Designing a minibinder against an Acetatifactor acetyltransferase domain

A phenylalanine on one of the target's helices marks the site, with greasy strand residues beside it and acidic side chains nearby. The target is an N-acetyltransferase domain-containing protein from Acetatifactor, and the binder is a helical chain of 71 residues. All structures and outcomes here are computed predictions, with no binding measurements behind them.

Target sequence: MTLCSSDRLTVRRMKLSDLDELYSLISNPEVMRYIEPPYSHAHTEKFLREAGLSEPPLIYAVDKKEGLQNNACTVSAESRFIGYVIYHSYNQDGIEIGWLLKPEEWHKGYAGELTGMLLDMAAGSAAYAVIECSPQQEITRRIALKSGFVYSGMTDGCEVFVKRFDGI

Starting binder: GRTPASDRLARAIRGRIQSLRRRTRSQLHRMLLPRANSELLAIVADDRAPDYLERLQAHARSFARLVRANF

Folding the sequences together gives this model.
Amino acid sequence: MTLCSSDRLTVRRMKLSDLDELYSLISNPEVMRYIEPPYSHAHTEKFLREAGLSEPPLIYAVDKKEGLQNNACTVSAESRFIGYVIYHSYNQDGIEIGWLLKPEEWHKGYAGELTGMLLDMAAGSAAYAVIECSPQQEITRRIALKSGFVYSGMTDGCEVFVKRFDGI
Amino acid sequence: GRTPASDRLARAIRGRIQSLRRRTRSQLHRMLLPRANSELLAIVADDRAPDYLERLQAHARSFARLVRANF
Repeated sequence: MTLCSSDRLTVRRMKLSDLDELYSLISNPEVMRYIEPPYSHAHTEKFLREAGLSEPPLIYAVDKKEGLQNNACTVSAESRFIGYVIYHSYNQDGIEIGWLLKPEEWHKGYAGELTGMLLDMAAGSAAYAVIECSPQQEITRRIALKSGFVYSGMTDGCEVFVKRFDGI
Repeated sequence: GRTPASDRLARAIRGRIQSLRRRTRSQLHRMLLPRANSELLAIVADDRAPDYLERLQAHARSFARLVRANF
């Protein structure tokens, strides 16, 4: 089920069949460098079930839209898993957002695009959005600031960035 | 409605969430705890409901299961 979509990206509910792609992502040390130790396959399955397949979900899959291909026998659209977003309720009246993408998809503007998509949804249902990140996650901080988040202190070793929807 | 028993239970759940948050760094834990707190705050917002204590007790059981599975 699609949560939101752009010309290039679809944010959708995770499926158990996403396990191998998710494992490929979060077993990668480069991806996990400032987050936590890379996951084993068993740890990935637990994460998928607890975070992605729970109701309501904590994370959603991101697919990149390829082009439509039209030939004599078929008309098809291709899409490819490229990572996940974080999107869930946060304390009183907030929503936490975030993202994690495959390295080959970095530097294409997708993180900023996803942030905008998630903010548009959050503005309709929450008083504010939050991004939490390690102090070492400089790119995440940069995107948060560019998207209108304001640094709001530290919580448990993470920088906290807040964007209010009611008169920032 | 609110009673001394429901007040003690609400504080106990909140305290447990805060304690676990101070001790964990995993991305799963950082997502689970704020959502659990959001659920608690929604129950507390309706503290005049006749089933208020029952809703707190159900949340406490659900949270205990979550903690056993993930912490």

That phenylalanine is the target's Phe47, and the binder meets it with Gln27, Leu28 and Met31 of helix 2. Every mutation is in the binder, and each mutant is built on and compared with the running best, initially the starting design.

1. What do p.Leu32Trp, p.Arg35Ile and p.Leu41Gln do together in helix 2? Predicted affinity falls sharply, and the mutant has no reliable placement. Originally, Leu32 and Arg35 rest on target Leu58, Arg35 hydrogen-bonds to the backbone of target Pro56, and Leu41 lies against target Asn91 and Gln92. Added bulk or lost contacts could be responsible, but no single mutation can be blamed.

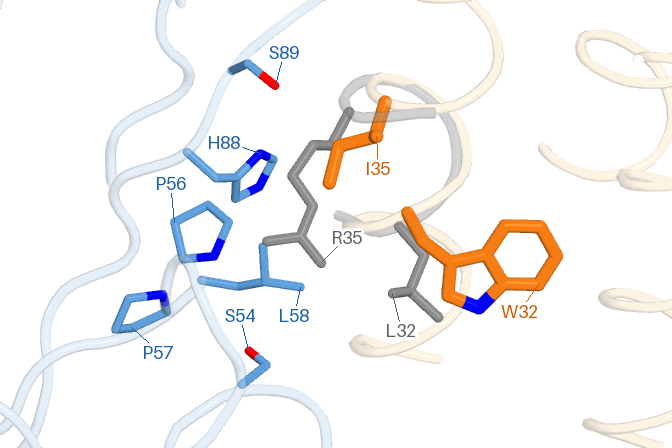
Mutations p.Arg35Ile and p.Leu32Trp near target Pro56 and Leu58, with old side chains gray, new ones orange and target residues blue. These views use one predicted model apiece and draw its polar contacts as dashes; the text counts only contacts that most of the models share.

2. How does p.Leu28Phe fare? It is predicted to impair binding. Leu28 sits against target Phe47, Glu50 and Ala51, whereas the mutant settles into no dependable pose. The larger ring may be hard to seat in this particular binder, though there are no contacts to confirm that.

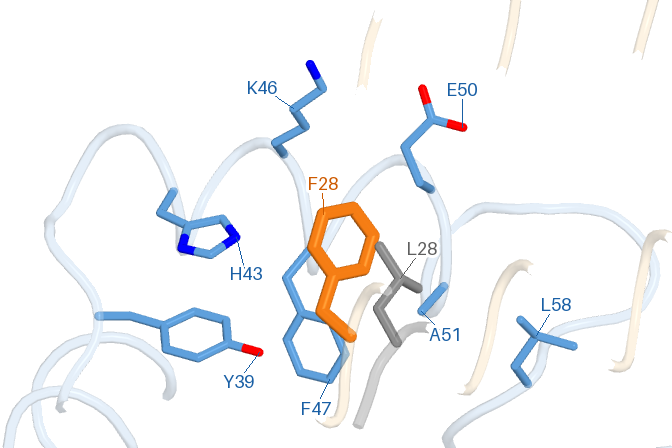
Mutation p.Leu28Phe beside target Phe47, Glu50 and Ala51.

3. What follows from p.Pro34Arg, within helix 2? Predicted affinity rises, and this becomes the running best. Proline touches target Tyr90 and shares a backbone hydrogen bond with target Asn91. Arginine gives up that bond but lies along the target's His88 and Tyr90 and forms salt bridges with its Glu96 and Glu132. A long, positive side chain probably suits these rings and acids, and removing proline may also steady the helix.

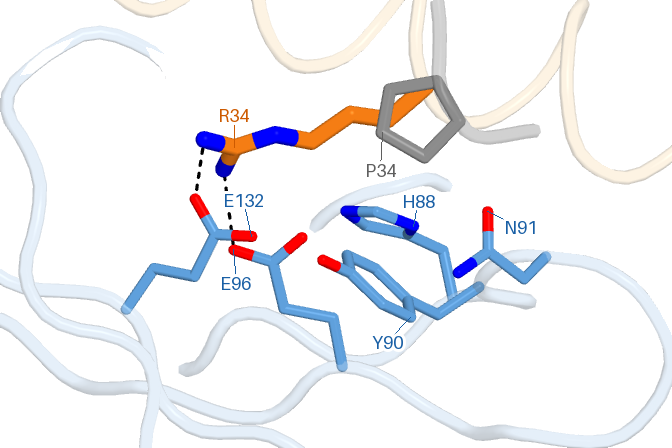
Mutation p.Pro34Arg among target His88, Tyr90, Glu96 and Glu132.

4. What about p.Asp7Glu, p.Leu28Phe and p.Asn70His together? Predicted affinity is about the same, so none is kept. Position 7, in helix 1, has no lasting contact either way. Phe28 retains leucine's partners and also reaches target Tyr39, His43 and Lys46. In helix 3, His70 keeps asparagine's hydrogen bond to target Glu50 but loses the one to target Lys46. Gains and losses may cancel.

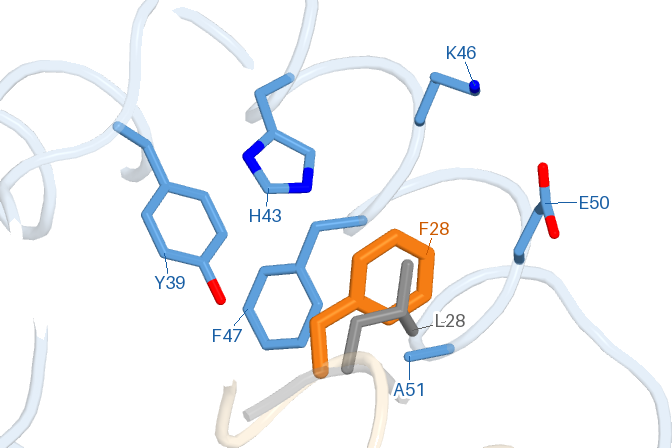
Mutation p.Leu28Phe with target Tyr39, His43, Lys46 and Phe47.

5. How does the binder respond to p.Arg25Lys, p.Arg30Ile and p.Arg35His? It scores level with the running best, which stays. Loop position 25 only grazes target Glu36, and position 30 has no stable partner here, before or after. His35 trades arginine's hydrogen bonds to target Ser54 and Pro56 for one to target Ser89 and still rests on target Leu58, plausibly an even exchange.

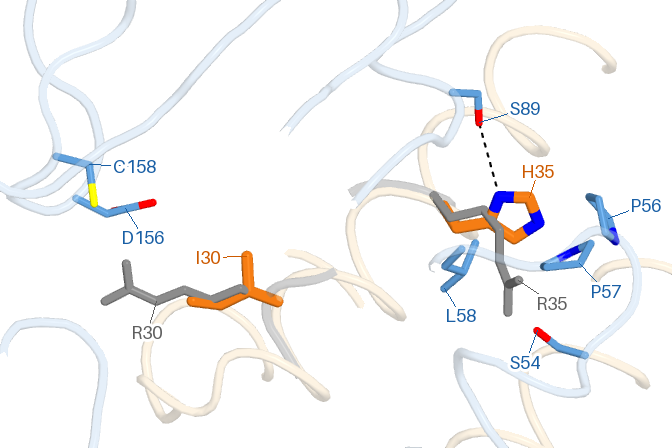
Mutations p.Arg35His and p.Arg30Ile with target Pro56, Leu58, Ser89 and Asp156.

6. What does p.Asn70His do alone? Predicted affinity is lower. Asparagine hydrogen-bonds to target Lys46 and Glu50, while histidine here merely leans on them. Binder Arg35 also loses its bond to the backbone of target Pro56. These missing polar contacts may explain the drop in this setting.

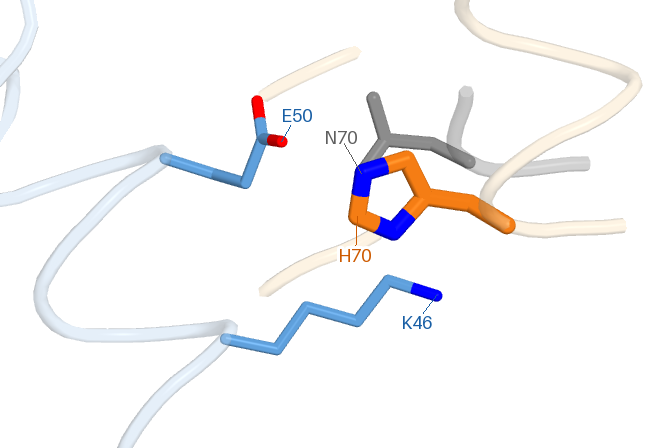
Mutation p.Asn70His beside target Lys46 and Glu50.

7. What is the effect of p.Leu32Met? The mutant is expected to be a weaker binder. Leucine touches target Leu58, but methionine shifts to target Glu50. A greasy side chain thus exchanges a greasy partner for a charged one, probably a poorer match.

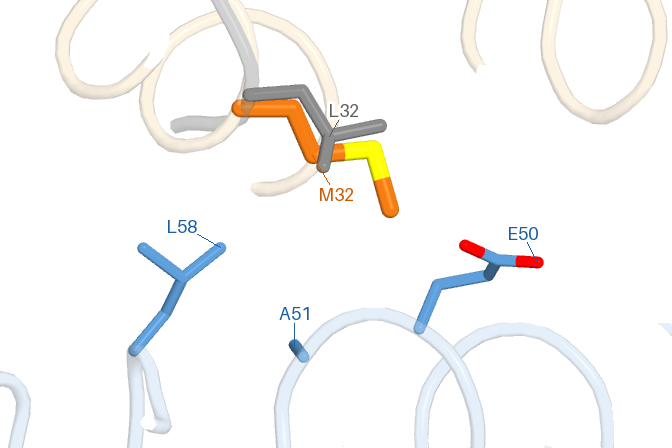
Mutation p.Leu32Met with target Glu50, Ala51 and Leu58.

8. Where does combining p.Arg21Leu, p.Asn37Leu and p.Asn70His lead? The mutant scores above the running best, and all three mutations carry forward. Position 21, in helix 1, loses its salt bridge to target Asp156, and position 37 its hydrogen bond to target Asn91. His70 bonds to target Glu50 but only rests on Lys46. Meanwhile, binder Arg25 gains a bond to the backbone of target Asp156, and binder Gln27 settles against target Ile35 and Glu36. The local losses do not explain the gain, and no single mutation can take the credit.

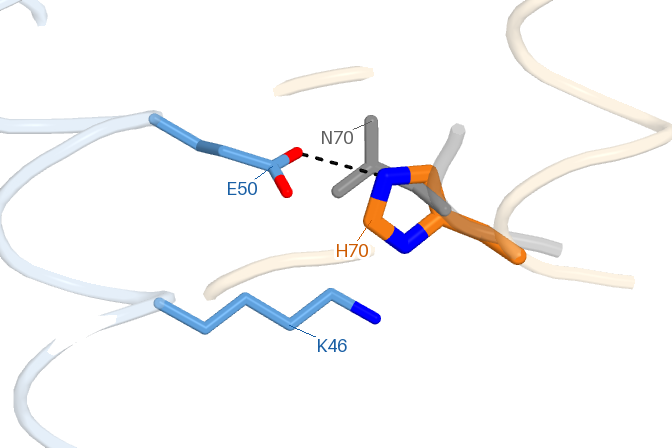
Mutation p.Asn70His with target Lys46 and Glu50.

9. What happens with p.Ser26Asp, p.Arg34His and p.Arg35Gly? Predicted affinity falls. In the loop, Asp26 hydrogen-bonds to target His43 but brings negative charge close to target Glu36, which serine only brushed. His34 still touches target Tyr90 but loses the salt bridge to target Glu132. Gly35 gives up arginine's contacts with target Ser54, Pro56 and Leu58. Any of these could contribute.

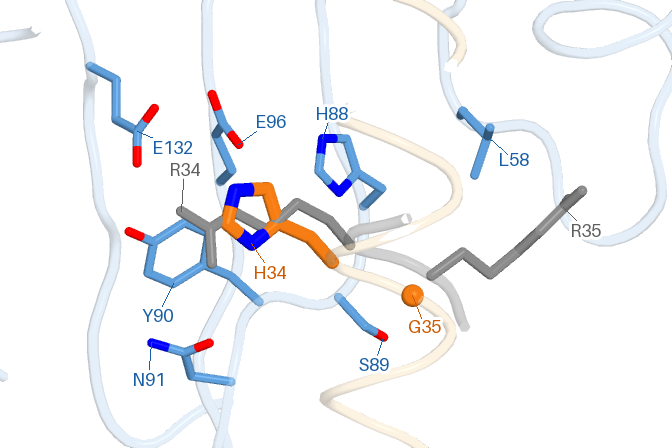
Mutations p.Arg34His and p.Arg35Gly with target Leu58, His88, Tyr90 and Glu132.

10. How does p.Met31Glu fare in helix 2? It is predicted to impair binding severely. Methionine nestles among the target's Phe47, Leu58, Ile59 and Ile86. Of these, glutamate keeps only Ile86, and although it hydrogen-bonds to target His88, it sits near the like charge of target Glu96. This pocket appears to need a nonpolar occupant.

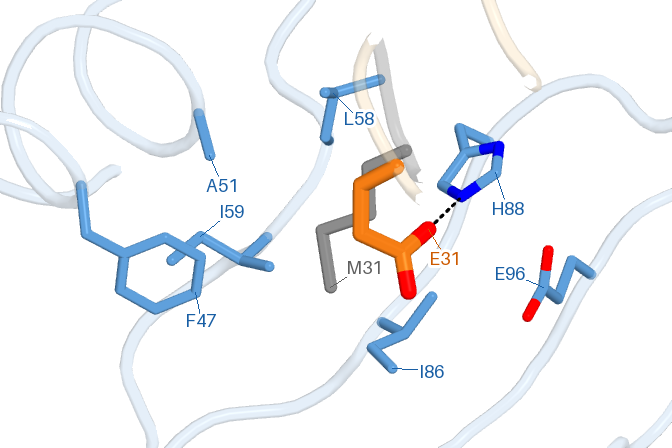
Mutation p.Met31Glu among target Phe47, Leu58, Ile59, Ile86 and Glu96.

11. What comes of p.Gln27Leu? Predicted affinity hardly moves, and glutamine stays. Both residues lie against target Ile35 and Glu36 and bond to Glu36 through their own backbone. Leucine preserves all of this, suggesting that the side-chain amide matters little here.

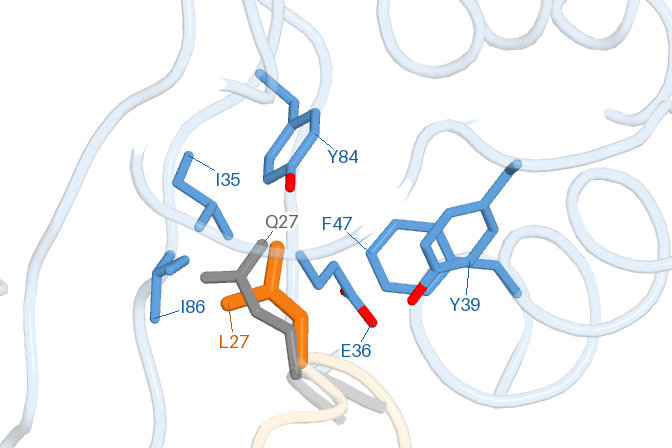
Mutation p.Gln27Leu beside target Ile35 and Glu36.

12. What does p.Arg30Gln change? The mutant scores below the running best. In the current binder, Arg30 forms salt bridges with target Glu132 and Asp156, while neutral glutamine finds no lasting partner. The charge likely matters once it is engaged, which it was not when isoleucine was tried in mutant 5.

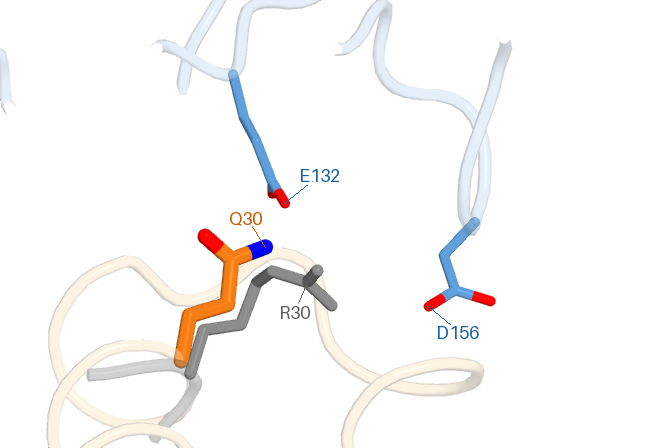
Mutation p.Arg30Gln with target Glu132 and Asp156.

13. What results from p.Arg25Tyr, p.Leu28Ile and p.Leu32His? Predicted affinity is far lower, with no trustworthy pose. In the running best, Arg25 bonds to the backbone of target Asp156, Leu28 rests on target Phe47 and Glu50, and Leu32 skims target Glu50 and Leu58. Reshaping all three may unsettle the loop and the start of helix 2, but their effects cannot be separated.

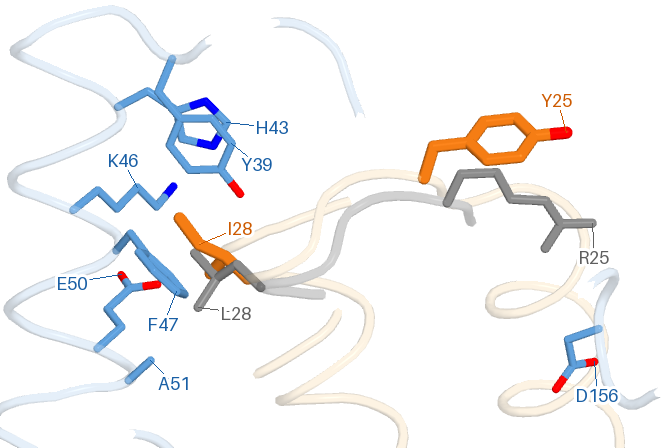
Mutations p.Leu28Ile and p.Arg25Tyr with target Phe47, Glu50 and Asp156.

14. How do p.Leu28Tyr, p.Met31Gln and p.Leu32Met work together? The mutant is expected to be a much weaker binder and cannot be placed with confidence. Leu28 and Met31 both cover target Phe47, with Leu32 at the edge of that patch. Added polarity there is a plausible cause, in line with mutant 10, although Met32 was also unfavorable alone.

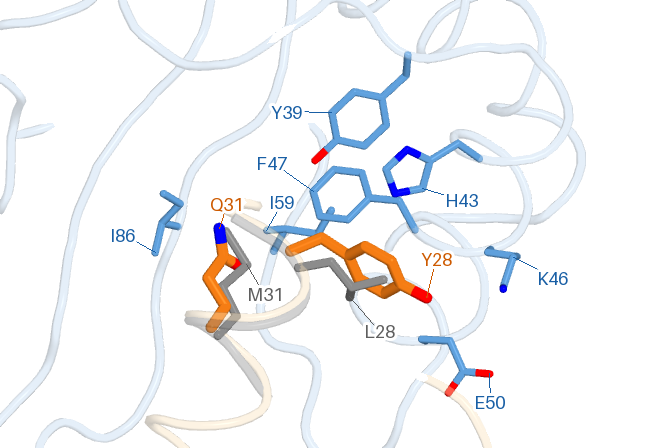
Mutations p.Leu28Tyr and p.Met31Gln with target Phe47, Glu50, Ile59 and Ile86.

15. What does p.Ala45Thr do, farther along helix 2? Predicted affinity is essentially unchanged, so alanine remains. It only grazes target Gln92, to which threonine adds a hydrogen bond. Such a peripheral bond may be worth little more than the bonds to water it replaces.

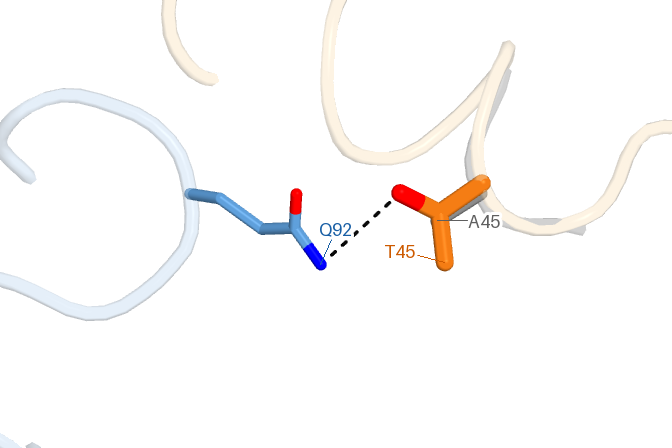
Mutation p.Ala45Thr beside target Gln92.

16. And p.Ala45Leu? It scores about even with the running best and is not kept. Like alanine, leucine makes only glancing contact with target Gln92, so its extra bulk seems to find little to cover.

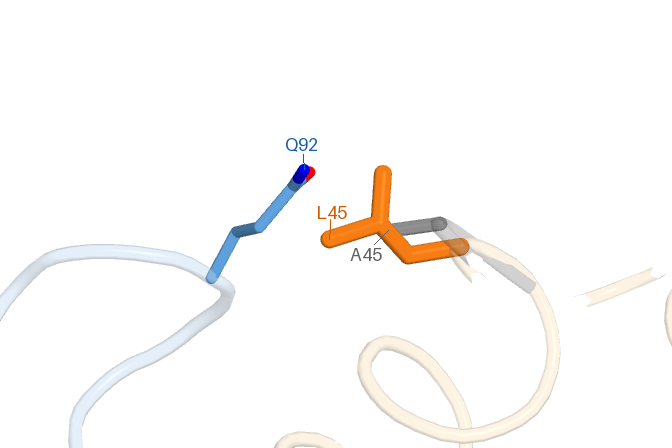
Mutation p.Ala45Leu beside target Gln92.

17. What is the outcome of p.Leu41Arg? Predicted affinity falls steeply. Leucine lies against the loop bearing target Asn91 and Gln92, and with arginine no convincing pose emerges. Despite its polar neighbors, this position may need a compact nonpolar side chain, which would also fit mutant 1.

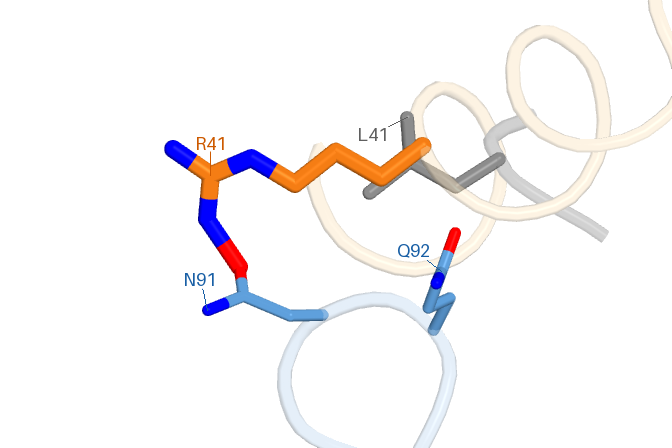
Mutation p.Leu41Arg near target Asn91 and Gln92.

18. How does p.Leu28Phe fare on the current running best? It is predicted to improve binding and is kept. Leucine touches target Phe47 and Glu50. Phenylalanine also spreads over target Tyr39, His43, Lys46 and Ala51, and its backbone hydrogen-bonds to Tyr39. Broader aromatic packing probably helps. Since the same mutation scored below the starting design, its value seems to depend on the changes adopted since.

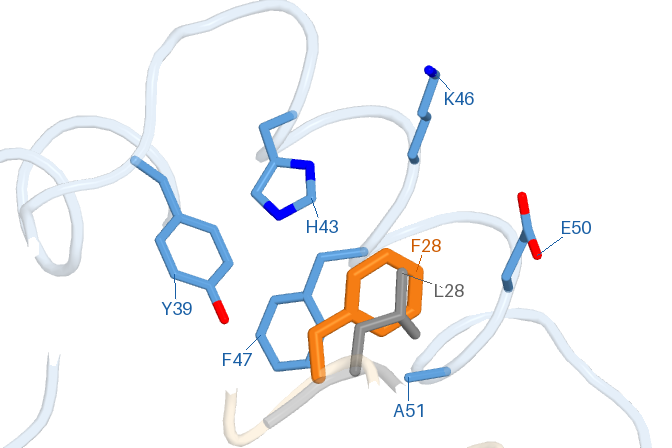
Mutation p.Leu28Phe among target Tyr39, His43, Lys46, Phe47, Glu50 and Ala51.

The overall best is mutant 18, carrying p.Arg21Leu, p.Leu28Phe, p.Pro34Arg, p.Asn37Leu and p.Asn70His. Its interface is modelled with confidence, and its predicted affinity is far higher than the starting design's.

Final binder: GRTPASDRLARAIRGRIQSLLRRTRSQFHRMLLRRALSELLAIVADDRAPDYLERLQAHARSFARLVRAHF

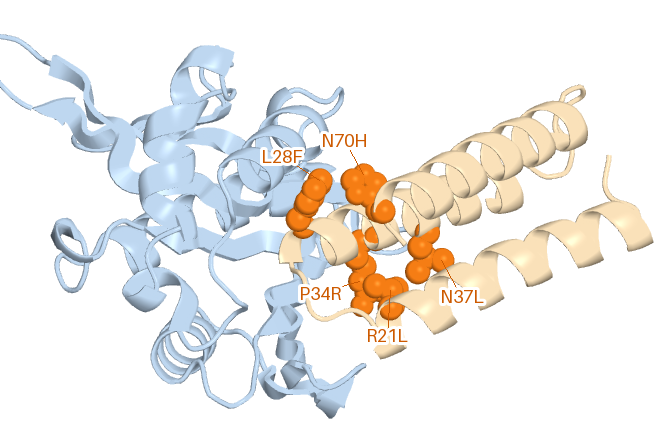
The whole final complex, with the target pale blue, the binder pale orange and side chains that differ from the start as orange spheres.

The predictions favor a binder whose helix 2 carries the interface. They favor nonpolar Met31 in the pocket by target Phe47, leucine at binder positions 32 and 41, and phenylalanine at 28, though only alongside the other adopted mutations. Positive charge suits binder positions 30 and 34, where arginines meet target Glu132 and, from position 30, Asp156. Binder position 35 appears to suit a side chain that can both hydrogen-bond and rest on target Leu58, while 27 and 45 tolerate the replacements tried. The predictions argue against negative charge at binder position 31, arginine at 41, methionine at 32 and removing an engaged charge at 30, and, less certainly, against an acid facing target Glu36.